# Designing a minibinder for a bacterial zinc ribbon domain-containing protein

Target sequence: MLRNVLLVGLLSLGVPTGTDAKEVRATIIDRDGNRFEVRDLKLEGQKVLFLMRGDERLKLRFREIRKIDFIGGRSEEEMPVRIKLRDGRLLVGTVYVGGGLVGYVRGARLVSFTGHTDLGKFTIPLRDVREVFFYGGVLLRRCPKCGHIFEQKDYKFCPYDGTKLELVEVDTTKIDTVRQEEAKPDTGRR

Starting binder sequence: SMARFLAVTRLRGRQIQDAIDLYESGAISERHARLAIELTLLLYLNALEEIERDDEEERRRRGER

A model of the two together, with the target as the first chain:
Amino acid sequence: MLRNVLLVGLLSLGVPTGTDAKEVRATIIDRDGNRFEVRDLKLEGQKVLFLMRGDERLKLRFREIRKIDFIGGRSEEEMPVRIKLRDGRLLVGTVYVGGGLVGYVRGARLVSFTGHTDLGKFTIPLRDVREVFFYGGVLLRRCPKCGHIFEQKDYKFCPYDGTKLELVEVDTTKIDTVRQEEAKPDTGRR
Amino acid sequence: SMARFLAVTRLRGRQIQDAIDLYESGAISERHARLAIELTLLLYLNALEEIERDDEEERRRRGER
């Protein structure tokens, strides 16, 4: 009960400030250019994506991802993707997309995003997706004394005052990250 | 909890069986089946980690540890 009181934070057992118990919201653009605003987004019932890079399998949590670009063709079993993380890193690799199978005909479910739109339940196979943009902030480090926010992951203490940094979720629309503003949503008068 | 564990185990078991059936029927290639099964196993392991984390957090909230 009292574990959320900031005044007790110095004596706390290092209560995590992470916040990703909540639903994931995203914009999905399919390969025909249709746009979907999706709530409670999941991939195969989970909020993680497995990226394949040679022998590596990287587990990426949705809260770490800003955007996924699906850059391969629809018939790929393993589709090339470009992933921009919320911390600015760019990853390239592949994801499994089911190899072009029609899952219901063969009894196997295709790897799909699921969620909800204003029209109800939403499902889209990964092979039909062009882009996913994840809403929400990133986990950055903030000095509780001076308020500066640092994108460097290896910073443990504020370089200005030595105060221990804490993790916070920050709205990336103000930090110049990959976002729908780059697609000119409010300047589309041209 | 045991209910979540059984549910995820049944789901991923069905997915593995579906991939095997599709391969054996000739509907998908060996490479396709291997990738599908590999992804299913990765999803299963992640679900088990999430269940354990949630169970541990629930015990902490009850004051059990």
């Amino acid at each position: 009960m009292l574990r959320n009181v900031l005044l007790v934070g110095l004596l706390s057992l290092g209560v995590p400030t992470g916040t990703d118990a909540k639903e994931v919201r995203a914009t999905i653009i399919d390969r025909d250019g249709n746009r979907f605003e999706v709530r409670d987004l999941k991939l195969e019932g989970q909020k993680v994506l497995f990226l394949m890079r040679g022998d590596e399998r990287l587990k990426l949590r949705f809260r770490e991802i800003r955007k996924i670009d699906f850059i391969g063709g629809r018939s790929e079993e393993e589709m090339p993707v470009r992933i921009k993380l919320r911390d600015g890193r760019l990853l390239v690799g592949t994801v499994y997309v089911g190899g072009g199978l029609v899952g219901y005909v063969r009894g196997a479910r295709l790897v799909s995003f699921t969620g909800h739109t204003d029209l109800g339940k939403f499902t889209i196979p990964l092979r039909d997706v062009r882009e996913v943009f994840f809403y929400g902030g990133v986990l950055l480090r903030r000095c509780p004394k001076c308020g500066h926010i640092f994108e460097q992951k290896d910073y443990k203490f504020c370089p200005y005052d030595g105060t221990k940094l804490e993790l916070v979720e920050v709205d990336t629309t103000k930090i110049d990250t990959v976002r729908q503003e780059e697609a000119k949503p409010d300047t589309g008068r041209r | 909890s045991m209910a979540r564990f059984l549910a995820v185990t049944r789901l991923r078991g069905r997915q593995i069986q579906d991939a095997i059936d599709l391969y054996e029927s000739g509907a998908i290639s060996e490479r396709h089946a291997r990738l599908a099964i590999e992804l299913t196993l990765l999803l299963y392991l992640n679900a088990l980690e999430e269940i354990e984390r949630d169970d541990e957090e629930e015990r902490r909230r009850r004051g059990e540890r």

All structures and outcomes here are model predictions, not experimental measurements.

## Q15R

Does the Q15R design show enhanced affinity over the starting binder?

Prediction: Yes, enhanced. In the binder's first helix, Q15 only grazes the target's E44 and R109. The pose shifts, and the longer, positively charged arginine forms a salt bridge with E44 and rests against the target's L101, which probably explains the gain. This design becomes the current lead.

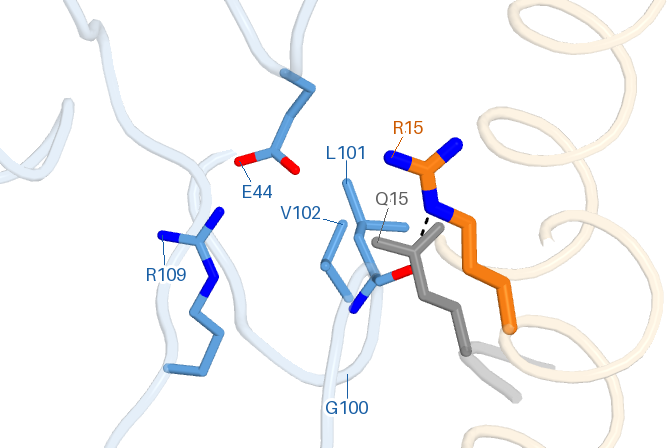
Q15R, old side chain in gray and new in orange, with target residues E44, L101 and R109 among those in blue. Here and below, any dashes link polar atoms that lie close in one sampled model; a bond that most other predictions lack is treated as absent in the text.

## D18E

Which binds more tightly, the D18E design or the current lead?

Prediction: The D18E design. In the first helix, D18 brushes the target's G100 and G103, while the longer glutamate just reaches its oppositely charged R109. The binder resettles, with R15, L22 and H32 gaining packing against the target's R109, A108 and G99, respectively. The benefit may lie in that wider fit. D18E joins Q15R in the lead.

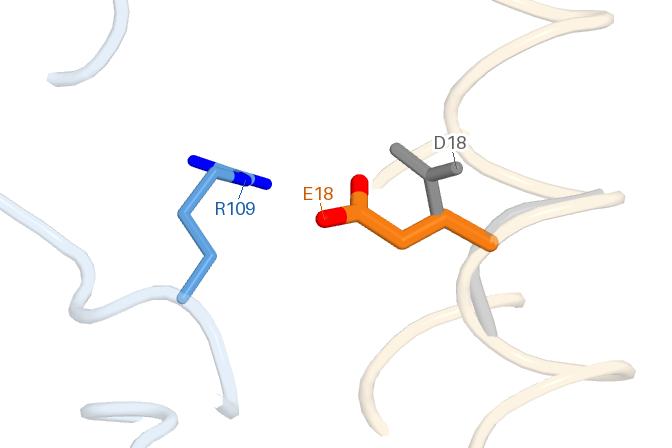
D18E near target R109, with the old binder overlaid on the new pose.

## E38D

Is binding gained or reduced with E38D?

Prediction: Greatly reduced. From the second helix, E38 lies against the target's R57 and forms a salt bridge with it. Aspartate keeps the charge but seems too short to hold on. The shifted pose lets binder E18 pair with target R109, evidently without making up the loss. E38 stays.

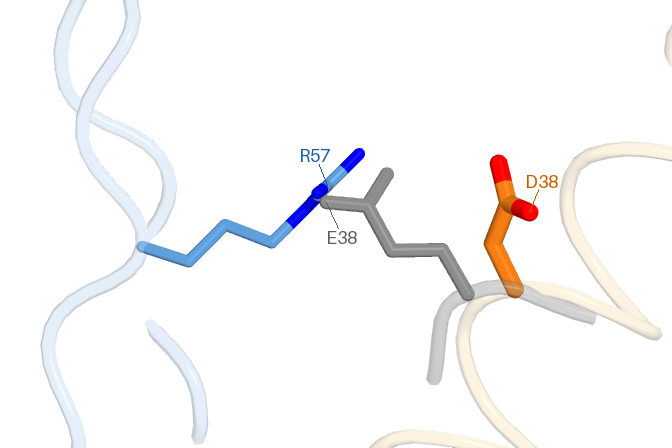
E38D beside target R57.

## R31H

Would the R31H design lose its grip on the target?

Prediction: No, its grip stays about the same. R31, early in the second helix, forms salt bridges with the target's E77 and E78. Histidine replaces these with a hydrogen bond to E78 in an adjusted pose, which apparently suffices. The lead keeps R31.

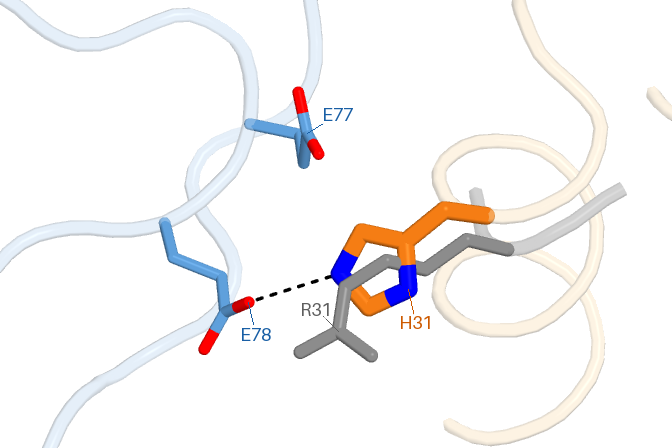
R31H with target E77 and E78.

## L35Y

Is L35Y beneficial, detrimental or neutral?

Prediction: Detrimental. In the second helix, L35 nestles against the target's M52, E77, E78 and Y96. Tyrosine adds a hydrogen bond to E78 but loses E77, and binder E50 comes near the like-charged target D20. The site may suit a compact hydrophobic side chain better. L35 stays.

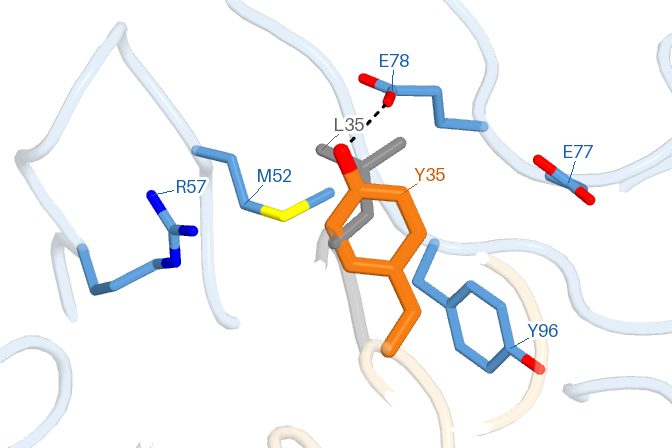
L35Y among target M52, R57, E77, E78 and Y96.

## R4F

Does R4F make the binder stick better to the target?

Prediction: No, it makes binding worse. Neither arginine nor phenylalanine at this early position in the first helix touches the target consistently. The pose moves, but the contacts do not explain the decline. R4 stays.

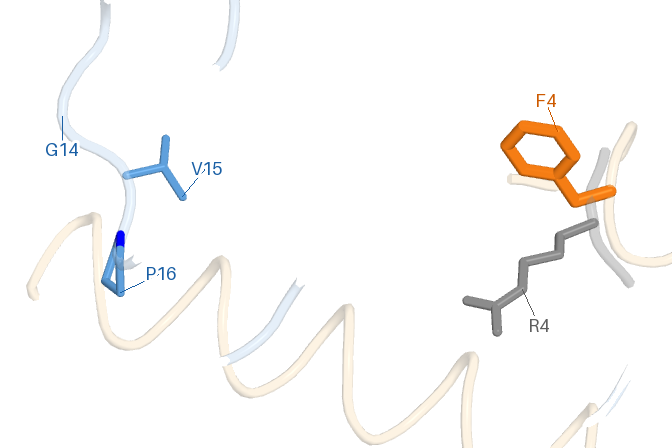
R4F with target G14, V15 and P16.

## D54V

Does D54V enhance affinity over the current lead?

Prediction: No, affinity is diminished. D54, late in the second helix, has no lasting contact, whereas valine meets the target's T17 in a shifted pose. That new contact does not explain the loss, though valine's poor fit to helices could contribute. D54 stays.

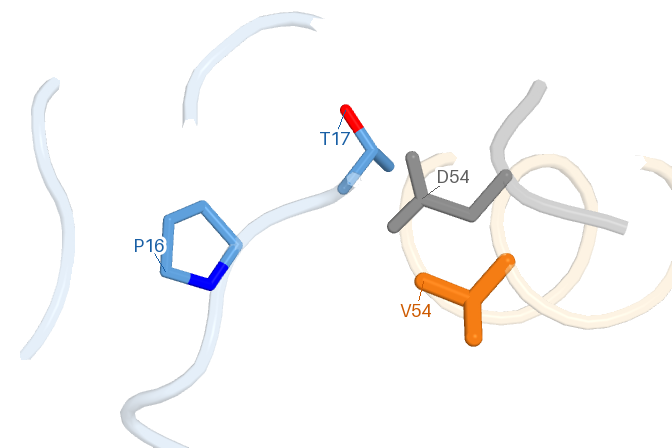
D54V near target P16 and T17.

## I28L

Which holds the target more tightly, the I28L design or the current lead?

Prediction: The current lead. In the loop between the binder's helices, I28 skims the target's G99 and A108, and leucine skims G99 and G100. As the pose changes, binder R12 and N46 gain contacts, but R31 loses its salt bridge to target E77. The cost may therefore be indirect. I28 stays.

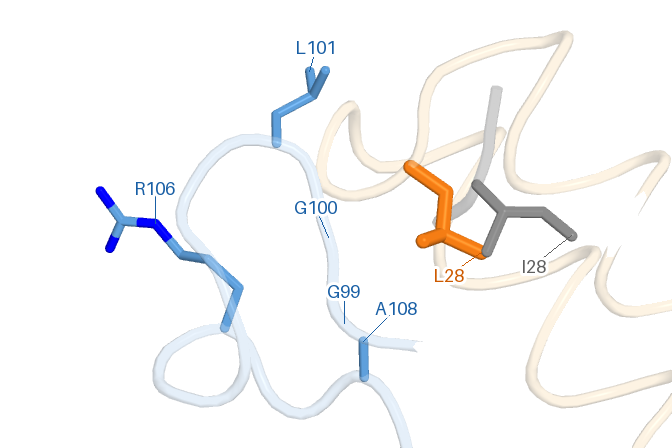
I28L near target G99, G100 and A108.

## R31N

Does R31N strengthen or weaken binding?

Prediction: It weakens binding sharply. Arginine's salt bridges to the target's E77 and E78 vanish, the pose shifts, and asparagine finds no steady partner. Since histidine is tolerated, the position seems to need a side chain that can still engage this acidic pair, even without a full positive charge. R31 stays.

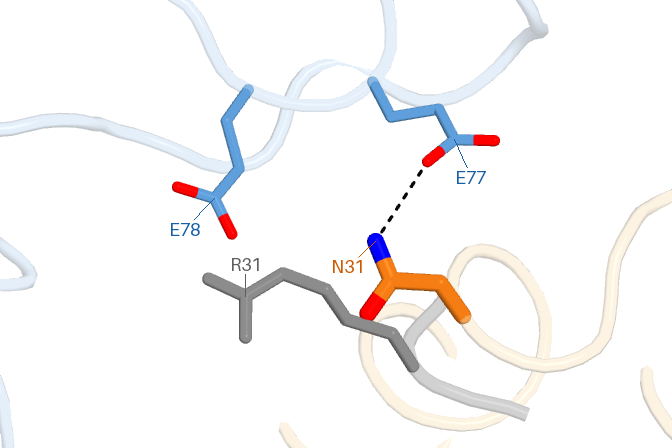
R31N with target E77 and E78.

## A36I

Would A36I loosen the binder's grip?

Prediction: Yes, considerably. A36, in the second helix, sits against the target's Y96. Isoleucine loses that contact in an altered pose, suggesting that there is room only for a small side chain. A new hydrogen bond from binder R12 to the backbone of target E44 does not rescue it. A36 stays.

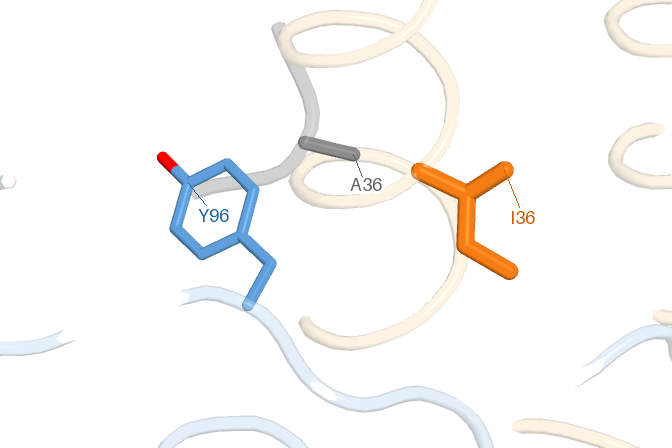
A36I beside target Y96.

## E18L

Does E18L count as beneficial, detrimental or neutral?

Prediction: Detrimental. Leucine trades glutamate's light contact with the target's R109 for packing on its V102 and G103. Binder R15 and L39 move onto target L101, while R15 loses target R109 and H32 loses target G99. With aspartate also faring worse than glutamate, both reach and negative charge may matter here. E18 stays.

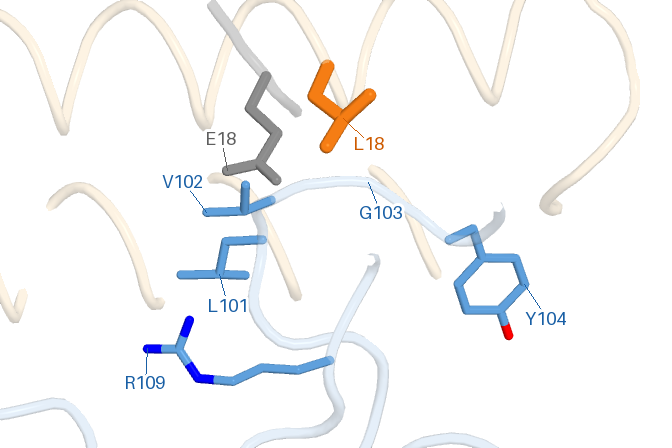
E18L near target V102, G103 and R109.

## L43I

Does L43I help the binder hold on?

Prediction: No, binding gets worse. L43, in the second helix, lies against the target's E44, Q46 and F50, and its backbone hydrogen-bonds to Q46. Isoleucine, which branches closer to the backbone, keeps all of this except F50. That loss probably outweighs the packing that binder R31 and N46 gain in the new pose. L43 stays.

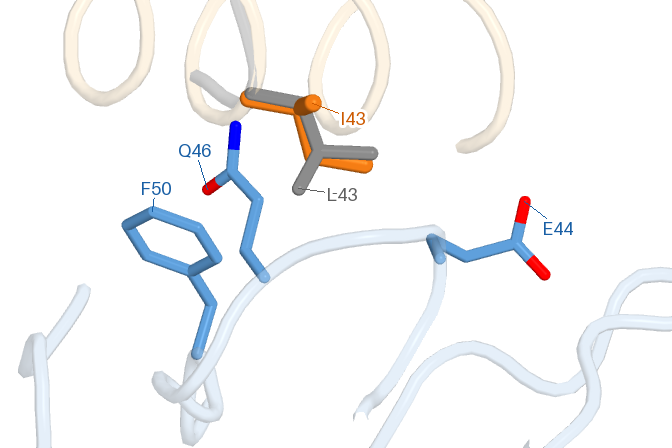
L43I with target E44, Q46 and F50, the old binder overlaid on the new pose.

## L39Y

Does the L39Y design show enhanced affinity over the current lead?

Prediction: Yes, enhanced. In the middle of the second helix, L39 rests on the target's Y96. Tyrosine keeps that contact and extends to the target's E44 and V111, so its larger ring seems to fill available space. The pose adjusts, adding packing between binder H32 and target A108, and between binder N46 and target Q46. The lead now carries Q15R, D18E and L39Y.

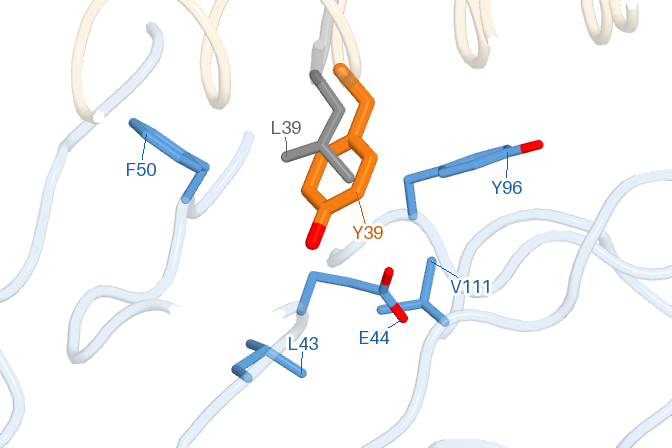
L39Y among target L43, E44, F50, Y96 and V111.

## E57R

Which binds more tightly, the E57R design or the current lead?

Prediction: Neither; they look equivalent. Binder E57, toward the end of the second helix, touches the target's T19, while arginine has no stable contact. Losing this contact and reversing the charge appear to matter little. E57 stays.

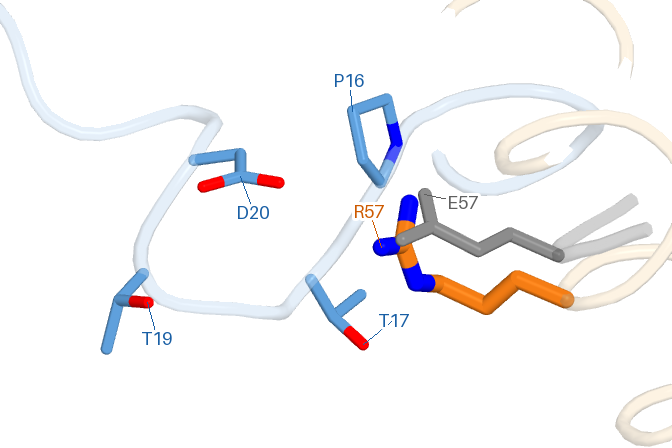
E57R near target T19 and D20.

## N46D

Is binding gained or reduced with N46D?

Prediction: Neither; it is essentially unchanged. From the second helix, N46 hydrogen-bonds to the target's Q46 and K59 and packs against its Q46 and V48. Aspartate keeps the Q46 bond and V48 contact and forms salt bridges with target K59 and R61, while binder R12 gains hydrogen bonds. The cost of stripping water from charged groups may cancel these gains. N46 stays.

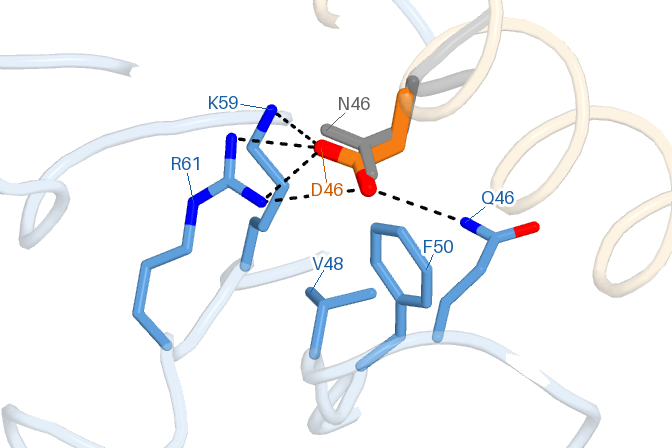
N46D with target Q46, V48, K59 and R61, the old binder overlaid on the new pose.

## E49Y

Would the E49Y design lose its grip?

Prediction: No, its grip is much the same. E49, in the second helix, forms a salt bridge with the target's K59, which tyrosine merely brushes. The bridge apparently contributes little, perhaps because binder N46 also engages K59. E49 stays.

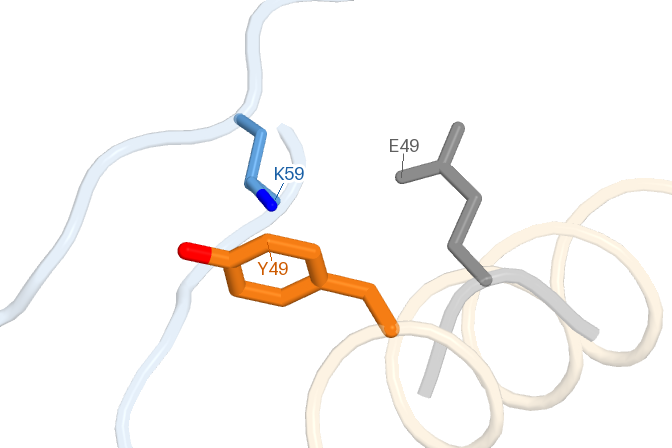
E49Y beside target K59.

## The final design

The best design combines Q15R, D18E and L39Y. It is predicted to bind far better than the starting binder, with a confidently modelled interface.

Final binder sequence: SMARFLAVTRLRGRRIQEAIDLYESGAISERHARLAIEYTLLLYLNALEEIERDDEEERRRRGER

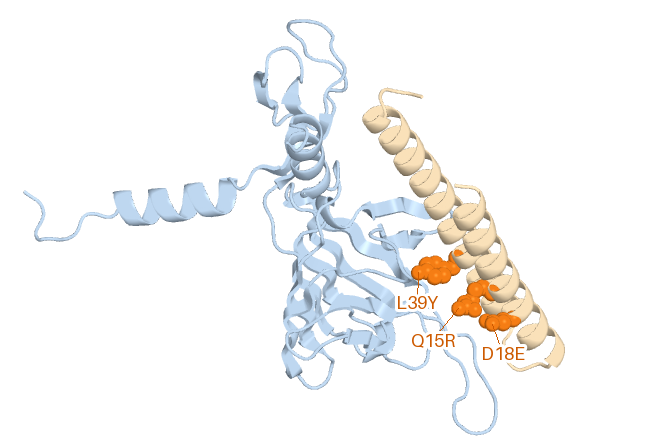
The final complex, target in pale blue and binder in pale orange, with changed side chains as orange spheres.

## What this target wants from a binder

The predictions favor a second helix fitted closely to the target's F50, M52 and Y96. On the binder, that means compact leucine at 35, small alanine at 36, a broad tyrosine at 39 and leucine at 43 to reach F50. Binder H32 and L42 also pack on this surface, and L22 meets target A108, though none of them is varied here.

Around this core, the predictions favor binder E38, long enough to pair with target R57, and arginine or histidine at binder position 31 for target E77 and E78. In the first helix they prefer R15 and E18. In the final model, both meet target R109: E18 forms a salt bridge, and R15 packs against it despite the like charge, no longer bridging to target E44. Binder positions 46, 49 and 57 tolerate the changes tried.

The changes most worth avoiding, on these predictions, are shortening binder E38, losing contact with the acidic pair at position 31 and adding bulk at 36. Swaps between leucine and isoleucine at 28 and 43 also carry a predicted cost, as do hydrophobic replacements at 4, 18 and 54, so a new contact alone is no assurance of a better design.